Designing a nanobody against the toxin RelE

RelE is the toxin of a bacterial toxin–antitoxin pair, or addiction module. The site considered here is a largely helical surface, bordered by strands, that mixes hydrophobic and charged side chains.

Target sequence: MFVLKPTNQFDKDIKLMKKRSAKNINLIKDFLFKLEIDGVSGIDKKHRPHKLVGNYKDNWEAHIKPDLLIIWFEITEEKEIILLRVGTHSDLF

Starting nanobody: QLQLVESGGGLVQAGGSMRLSCAASRNIASDVMGWHRQAPGKQRELVAKILSGSTAYADSVKGRFTISRDNTKNTVYLQMNSLKVEDTAVYYCAADNYFEWVDYWGQGTQVTVSS

Backbone model:
Amino acid sequence: MFVLKPTNQFDKDIKLMKKRSAKNINLIKDFLFKLEIDGVSGIDKKHRPHKLVGNYKDNWEAHIKPDLLIIWFEITEEKEIILLRVGTHSDLF
Amino acid sequence: QLQLVESGGGLVQAGGSMRLSCAASRNIASDVMGWHRQAPGKQRELVAKILSGSTAYADSVKGRFTISRDNTKNTVYLQMNSLKVEDTAVYYCAADNYFEWVDYWGQGTQVTVSS
């Protein structure tokens, strides 16, 4: 299992999401539970996890739902996951 | 705040069964609940965790241990079957709200498995 470590920006993203949607908060919790177990390998393909290009090169992105994205980095040797961003396309880009 | 109180630990022979309970001071339906254990001279390790209907287990206990909860009683259980001497440890109940990043811990209950 992995240790989840949020960045300061991830915590800000969560605070914003708490104000918008309790439903989205629960979806994020469900996603994090599964991510913590086996990292990206434990994520259902319906979430379309993939590596980003450009400034987020080698970071993972997935769709919790069509307009709810999460971005993270895995340190496999240390069993750590760094949670970078969560939000809508408009929030992140 | 959340208070967690474990019970049900004790002495059991190898191959035996034991059930641990963890009573919570508030509703825990939205929390990630889990059991950890710490054997003498070792780091604390995750044993099992539960969120809603999803569960996860450490490889060393899969098929032998079952985590469950009763939200009407604010209680989490760990059913331990086919116990081994290697399962000897202090067992801690824990709660994690992912977004506070603060774990709540019980006091622990000793489980001793004798050969």

The structures and binding effects below are plausible, but they are computed, not measured. Each variant is built on and compared with the template, meaning the best design so far. Mutations are always in the nanobody, and numbering runs sequentially along each chain rather than by an antibody scheme.

1. Ser54 in CDR2 rests against RelE's Phe33, so what does Ser54Asp do? Prediction: the variant is about as likely to bind as the template. Aspartate keeps the contact, and its charge appears to find no partner.

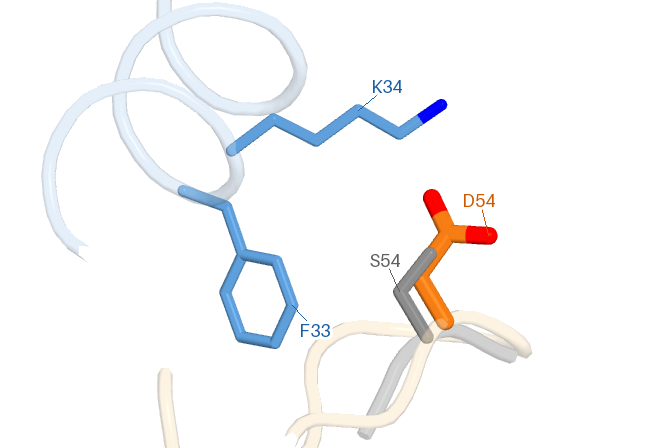
Ser54Asp near RelE's Phe33 and Lys34, with the old side chain gray, the new one orange and target residues blue. The close-ups each come from a single predicted structure, whose polar contacts are dashed; the text follows the consensus of the predictions, so the two can differ.

2. Lys49 in CDR2 touches RelE's Met1 and Phe33 and forms a salt bridge with its Glu36. What follows from Lys49Leu? Prediction: the chance of binding hardly moves. Leucine loses the bridge but keeps both nonpolar contacts, suggesting that the charge is dispensable.

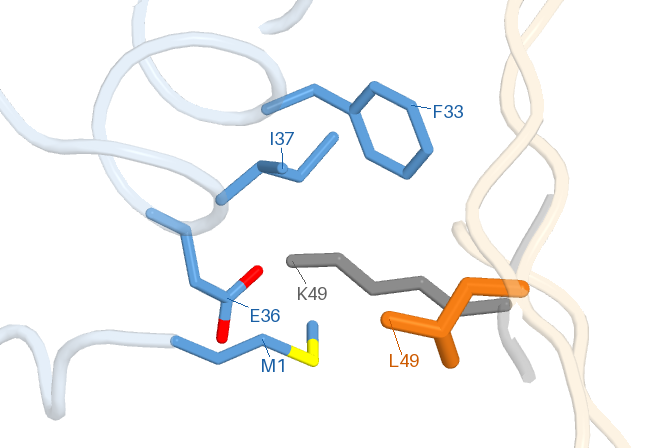
Lys49Leu beside RelE's Met1, Phe33, Glu36 and Ile37.

3. In CDR2, Ser52 grazes RelE's Asp30, while Ser54 meets its Phe33. How does Ser52Val/Ser54Gly fare? Prediction: it is far less likely to bind. The model cannot place it reliably, leaving no contacts to interpret. Valine may sit poorly beside a carboxylate, or glycine may loosen the loop, but neither is tested alone.

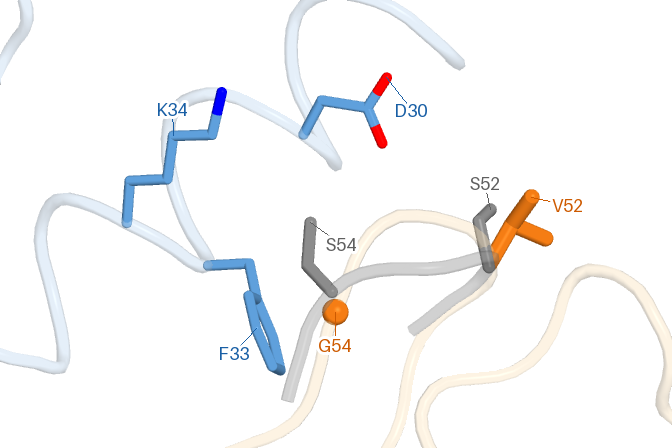
Ser52Val/Ser54Gly near RelE's Asp30, Phe33 and Lys34.

4. Phe99 in CDR3 nestles among RelE's Ile14, Lys18, Ile25, Ile28, Lys29 and Leu32. What if Phe99Tyr adds a hydroxyl? Prediction: binding is about as likely as before. Tyrosine loses the target's Ile28 and Leu32 but holds the rest, perhaps because the more polar ring sits less deeply.

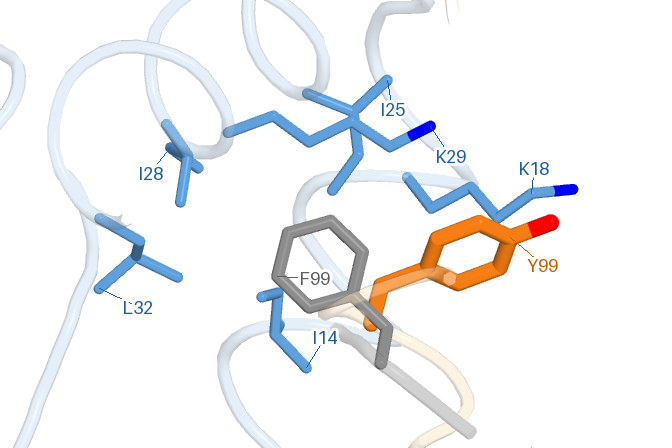
Phe99Tyr among RelE's Ile14, Lys18, Ile25, Ile28, Lys29 and Leu32.

5. What about Lys49Asn/Ser52Asn, which replaces both the lysine paired with RelE's Glu36 and the serine near its Asp30? Prediction: the model finds it about equally likely to bind. Asn49 retains only the target's Phe33, Asn52 hydrogen-bonds to Asp30, and the nanobody's Trp101 picks up RelE's Leu4. Gains and losses may cancel.

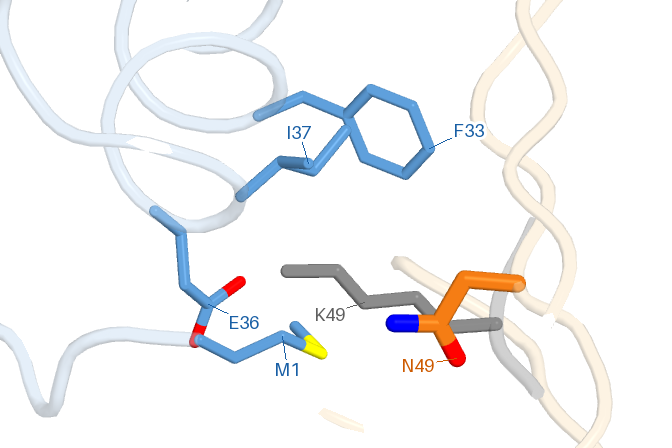
Lys49Asn beside RelE's Met1, Phe33, Glu36 and Ile37.

6. Leu51 in CDR2 lies against RelE's Lys29 and Phe33. Does swapping in its isomer, Leu51Ile, matter? Prediction: this variant is less likely to bind. Isoleucine touches the same residues, so the contacts do not explain the drop. Branching closer to the backbone may fit less comfortably.

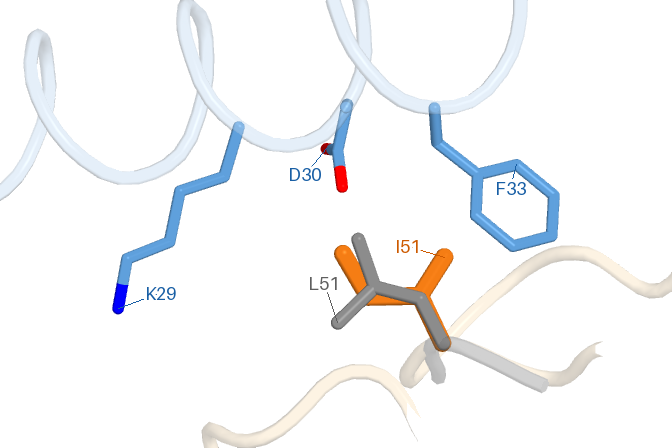
Leu51Ile near RelE's Lys29, Asp30 and Phe33.

7. Leu51Tyr/Glu100Asp changes that same leucine and a CDR3 glutamate with no lasting hold on RelE. What results? Prediction: the likelihood of binding stays much the same. Tyr51 keeps the target's Lys29 and Phe33 and adds its Asp30, while Asp100 just brushes its Lys18. There seems to be room for a ring at position 51.

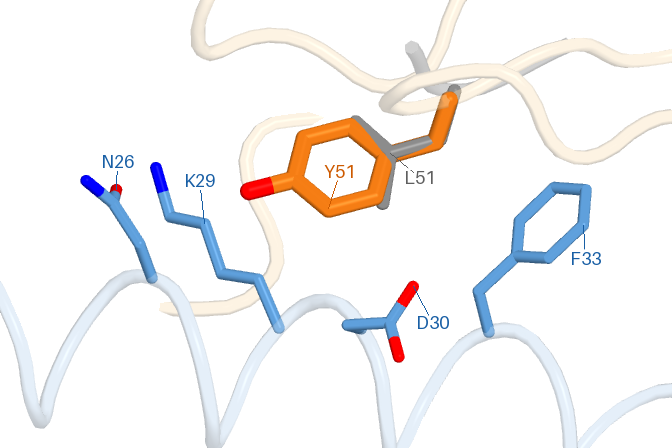
Leu51Tyr near RelE's Asn26, Lys29, Asp30 and Phe33.

8. Tyr98 in CDR3 contacts RelE's Leu4, Lys29, Leu32 and Phe33, and hydrogen-bonds to its Glu36 and the Phe33 backbone. Next door, Phe99 occupies the isoleucine-rich patch. How does Tyr98Ile/Phe99Trp do? Prediction: binding becomes less likely. No dependable complex emerges. Isoleucine may be the wrong shape or tryptophan too bulky, and the two effects cannot be separated.

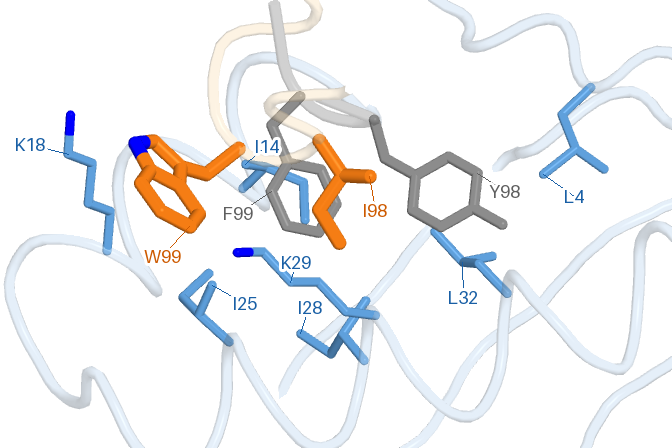
Tyr98Ile/Phe99Trp with RelE's Leu4, Ile14, Ile25, Ile28 and Leu32.

9. What happens when Tyr98Leu alone removes that tyrosine's ring and hydrogen bonds? Prediction: the variant is roughly as likely to bind as the template, which is still the starting nanobody. Leucine holds only RelE's Lys29 and Leu32, so hydrophobic packing may matter more here than hydrogen bonding.

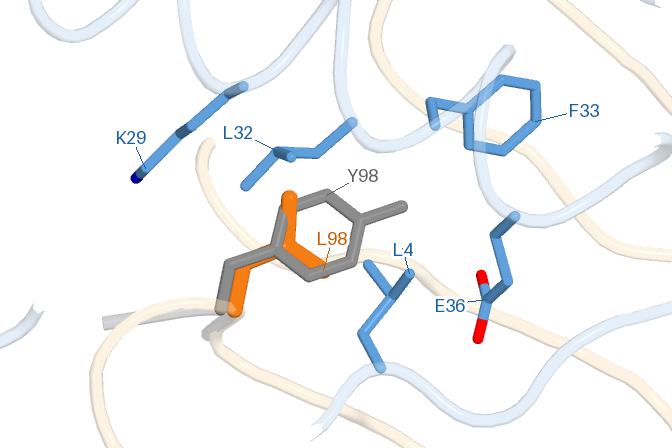
Tyr98Leu among RelE's Leu4, Lys29, Leu32, Phe33 and Glu36.

10. Asp96 in CDR3 makes no consistent contact with RelE. Does Asp96Gln change anything? Prediction: it is more likely to bind, and becomes the template. Glutamine just reaches the target's Glu36, and the nanobody's Trp101 gains RelE's Leu4. Removing a negative charge near a glutamate plausibly relieves repulsion.

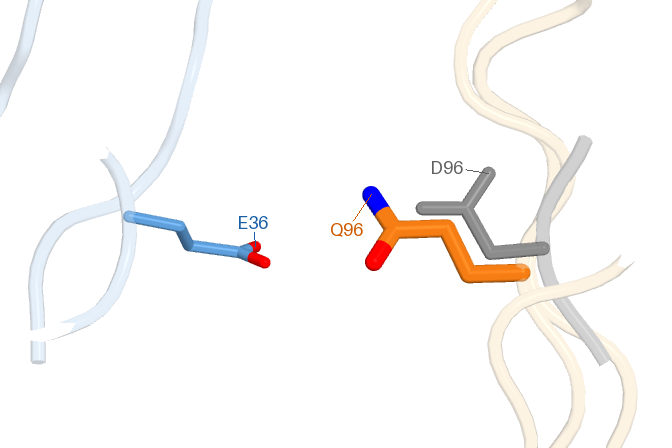
Asp96Gln near RelE's Glu36.

11. Lys49 now touches RelE's Met1, Phe33 and Ile37 and pairs with its Glu36, while Ala56 in CDR2 also meets Ile37. What does Lys49Leu/Ala56Phe bring? Prediction: binding is more likely, and both mutations are carried forward. Leu49 lies against the target's Met1 and Phe33, and Phe56 against its Ile37. Since Lys49Leu alone was neutral, the larger ring may supply the gain by covering more nonpolar surface, but Ala56Phe is never tested separately.

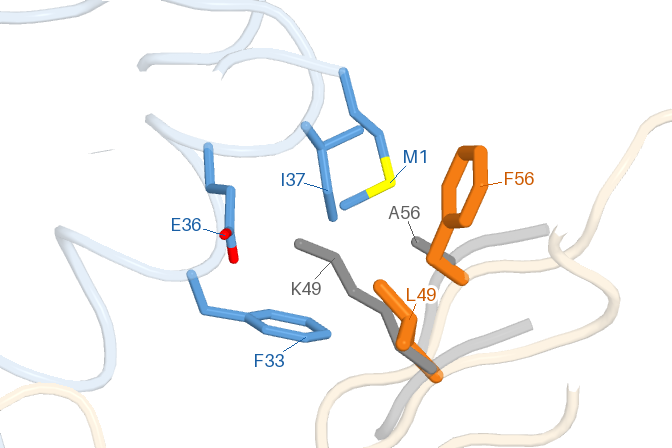
Lys49Leu/Ala56Phe beside RelE's Met1, Phe33, Glu36 and Ile37.

12. In this template, Phe99 sits among RelE's Ile14, Ile25, Ile28, Lys29 and Leu32. What is the effect of Phe99Lys? Prediction: by the model, the variant is far less likely to bind. Its placement is uncertain, but burying a positive charge in a greasy patch flanked by lysines would probably be costly.

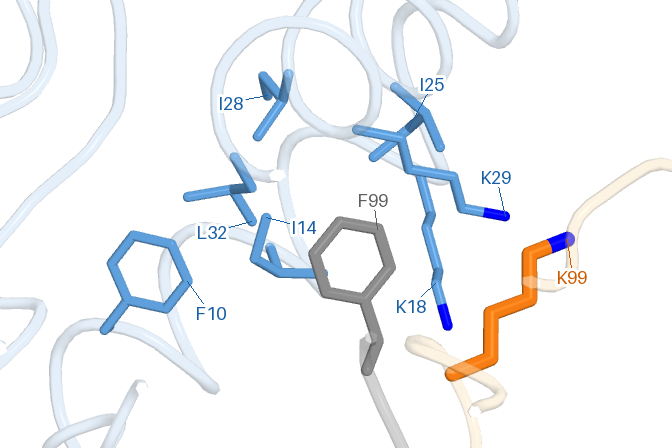
Phe99Lys laid onto the earlier design's pose, with RelE's Phe10, Ile14, Ile25, Ile28 and Leu32.

13. Tyr98 still lies against RelE's Leu4, Lys29, Leu32 and Phe33, with its hydrogen bonds intact. How does Tyr98Asn compare? Prediction: binding is much less likely. The model settles on no clear arrangement. Given that leucine was tolerated, asparagine probably offers too little nonpolar surface.

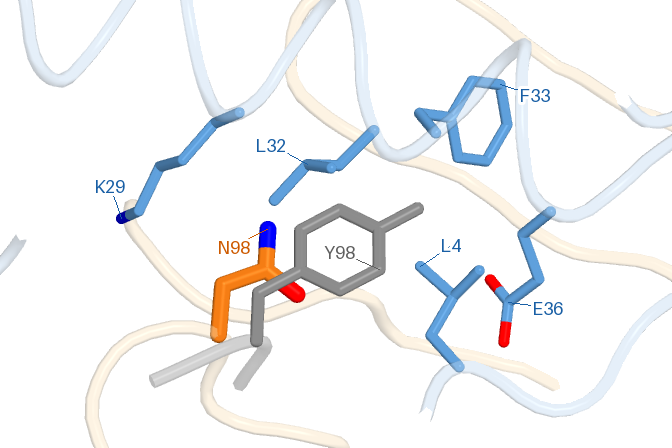
Tyr98Asn with RelE's Leu4, Lys29, Leu32, Phe33 and Glu36.

14. Asn97 in CDR3 only skims RelE's Lys29. What comes of Asn97Ile? Prediction: the variant is more likely to bind and takes over as the template. Isoleucine has no stable contact of its own, but neighbouring Gln96 now hydrogen-bonds to the target's Glu36. The benefit may be indirect, through the shape of the loop.

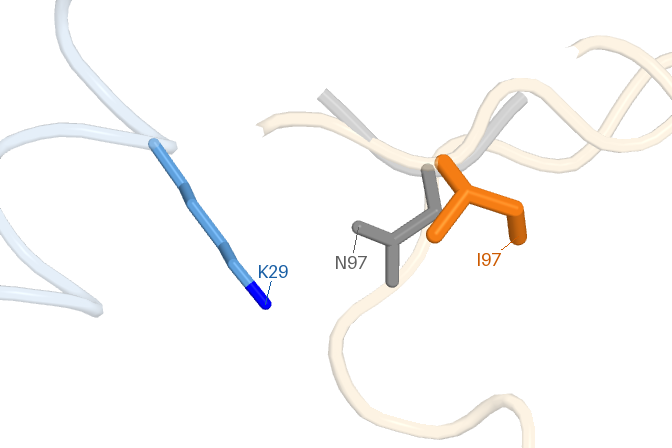
Asn97Ile near RelE's Lys29.

15. Trp101 in CDR3 covers RelE's Leu4, Pro6, Phe10 and Leu83 and hydrogen-bonds to its Asp11. Where does Trp101Asn lead? Prediction: it is less likely to bind. Asparagine holds none of these partners, and Phe99 loses the target's Phe10 and Ile25. New contacts, from Ser52 to RelE's Asp30 and from Phe56 to its Met1, apparently cannot replace the broad indole ring.

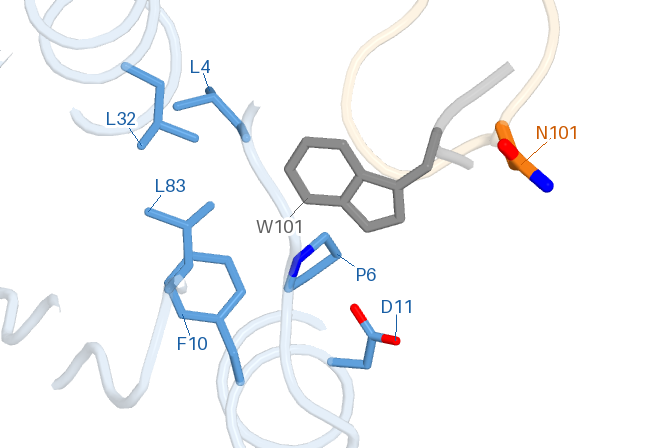
Trp101Asn with RelE's Leu4, Pro6, Phe10, Asp11 and Leu83.

16. Leu49 touches RelE's Met1 and Phe33, and Leu51 its Lys29 and Phe33. What does Leu49Lys/Leu51Ala do? Prediction: the variant is far less likely to bind. Lys49 regains the salt bridge to the target's Glu36 but loses its Met1, and Ala51 no longer reaches its Lys29. Elsewhere, Phe56 gains RelE's Phe33 and Phe99 loses its Phe10. Lysine and leucine were interchangeable at position 49 earlier, which casts suspicion on the small alanine without isolating it.

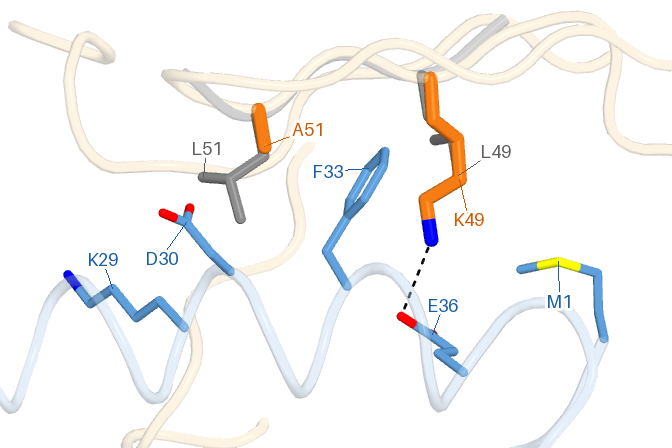
Leu49Lys/Leu51Ala beside RelE's Met1, Lys29, Asp30, Phe33 and Glu36.

The best design overall is variant 14, carrying Lys49Leu/Ala56Phe/Asp96Gln/Asn97Ile. By the model, it is far more likely to bind than the starting nanobody, and its interface is predicted with confidence.

Final nanobody: QLQLVESGGGLVQAGGSMRLSCAASRNIASDVMGWHRQAPGKQRELVALILSGSTFYADSVKGRFTISRDNTKNTVYLQMNSLKVEDTAVYYCAAQIYFEWVDYWGQGTQVTVSS

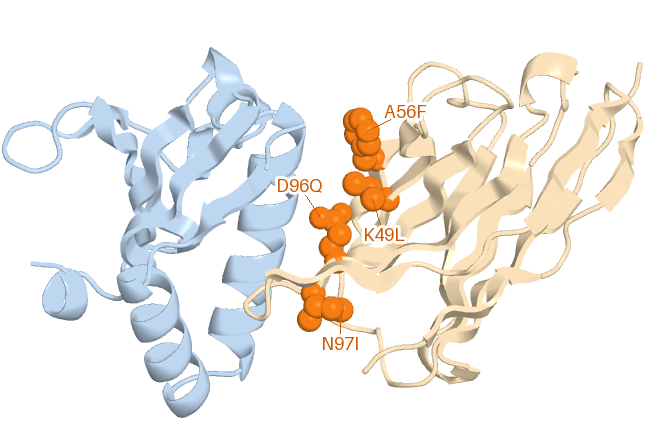
The final complex, with RelE pale blue, the nanobody pale orange and side chains that differ from the start as orange spheres.

Against this face of RelE, the predictions favor large hydrophobic side chains in CDR3. Tyr98 lies against the target's Leu32 and Phe33, Phe99 fills the patch around its Ile14, Ile25 and Ile28, and Trp101 covers its Leu4, Pro6 and Leu83 while bonding to Asp11. Leucine is tolerated at position 98 and tyrosine at 99. Beside these anchors, the model prefers neutral glutamine to aspartate at 96, near RelE's Glu36, and isoleucine to asparagine at 97.

In CDR2, the predictions favor nonpolar cover for RelE's Met1, Phe33 and Ile37, supplied by Leu49, Leu51 and Phe56, with no need for a salt bridge from position 49. They argue against asparagine at 98 or 101, lysine at 99 and isoleucine at 51. The pairs Ser52Val/Ser54Gly, Tyr98Ile/Phe99Trp and Leu49Lys/Leu51Ala are also disfavored, though which mutation in each is responsible remains open.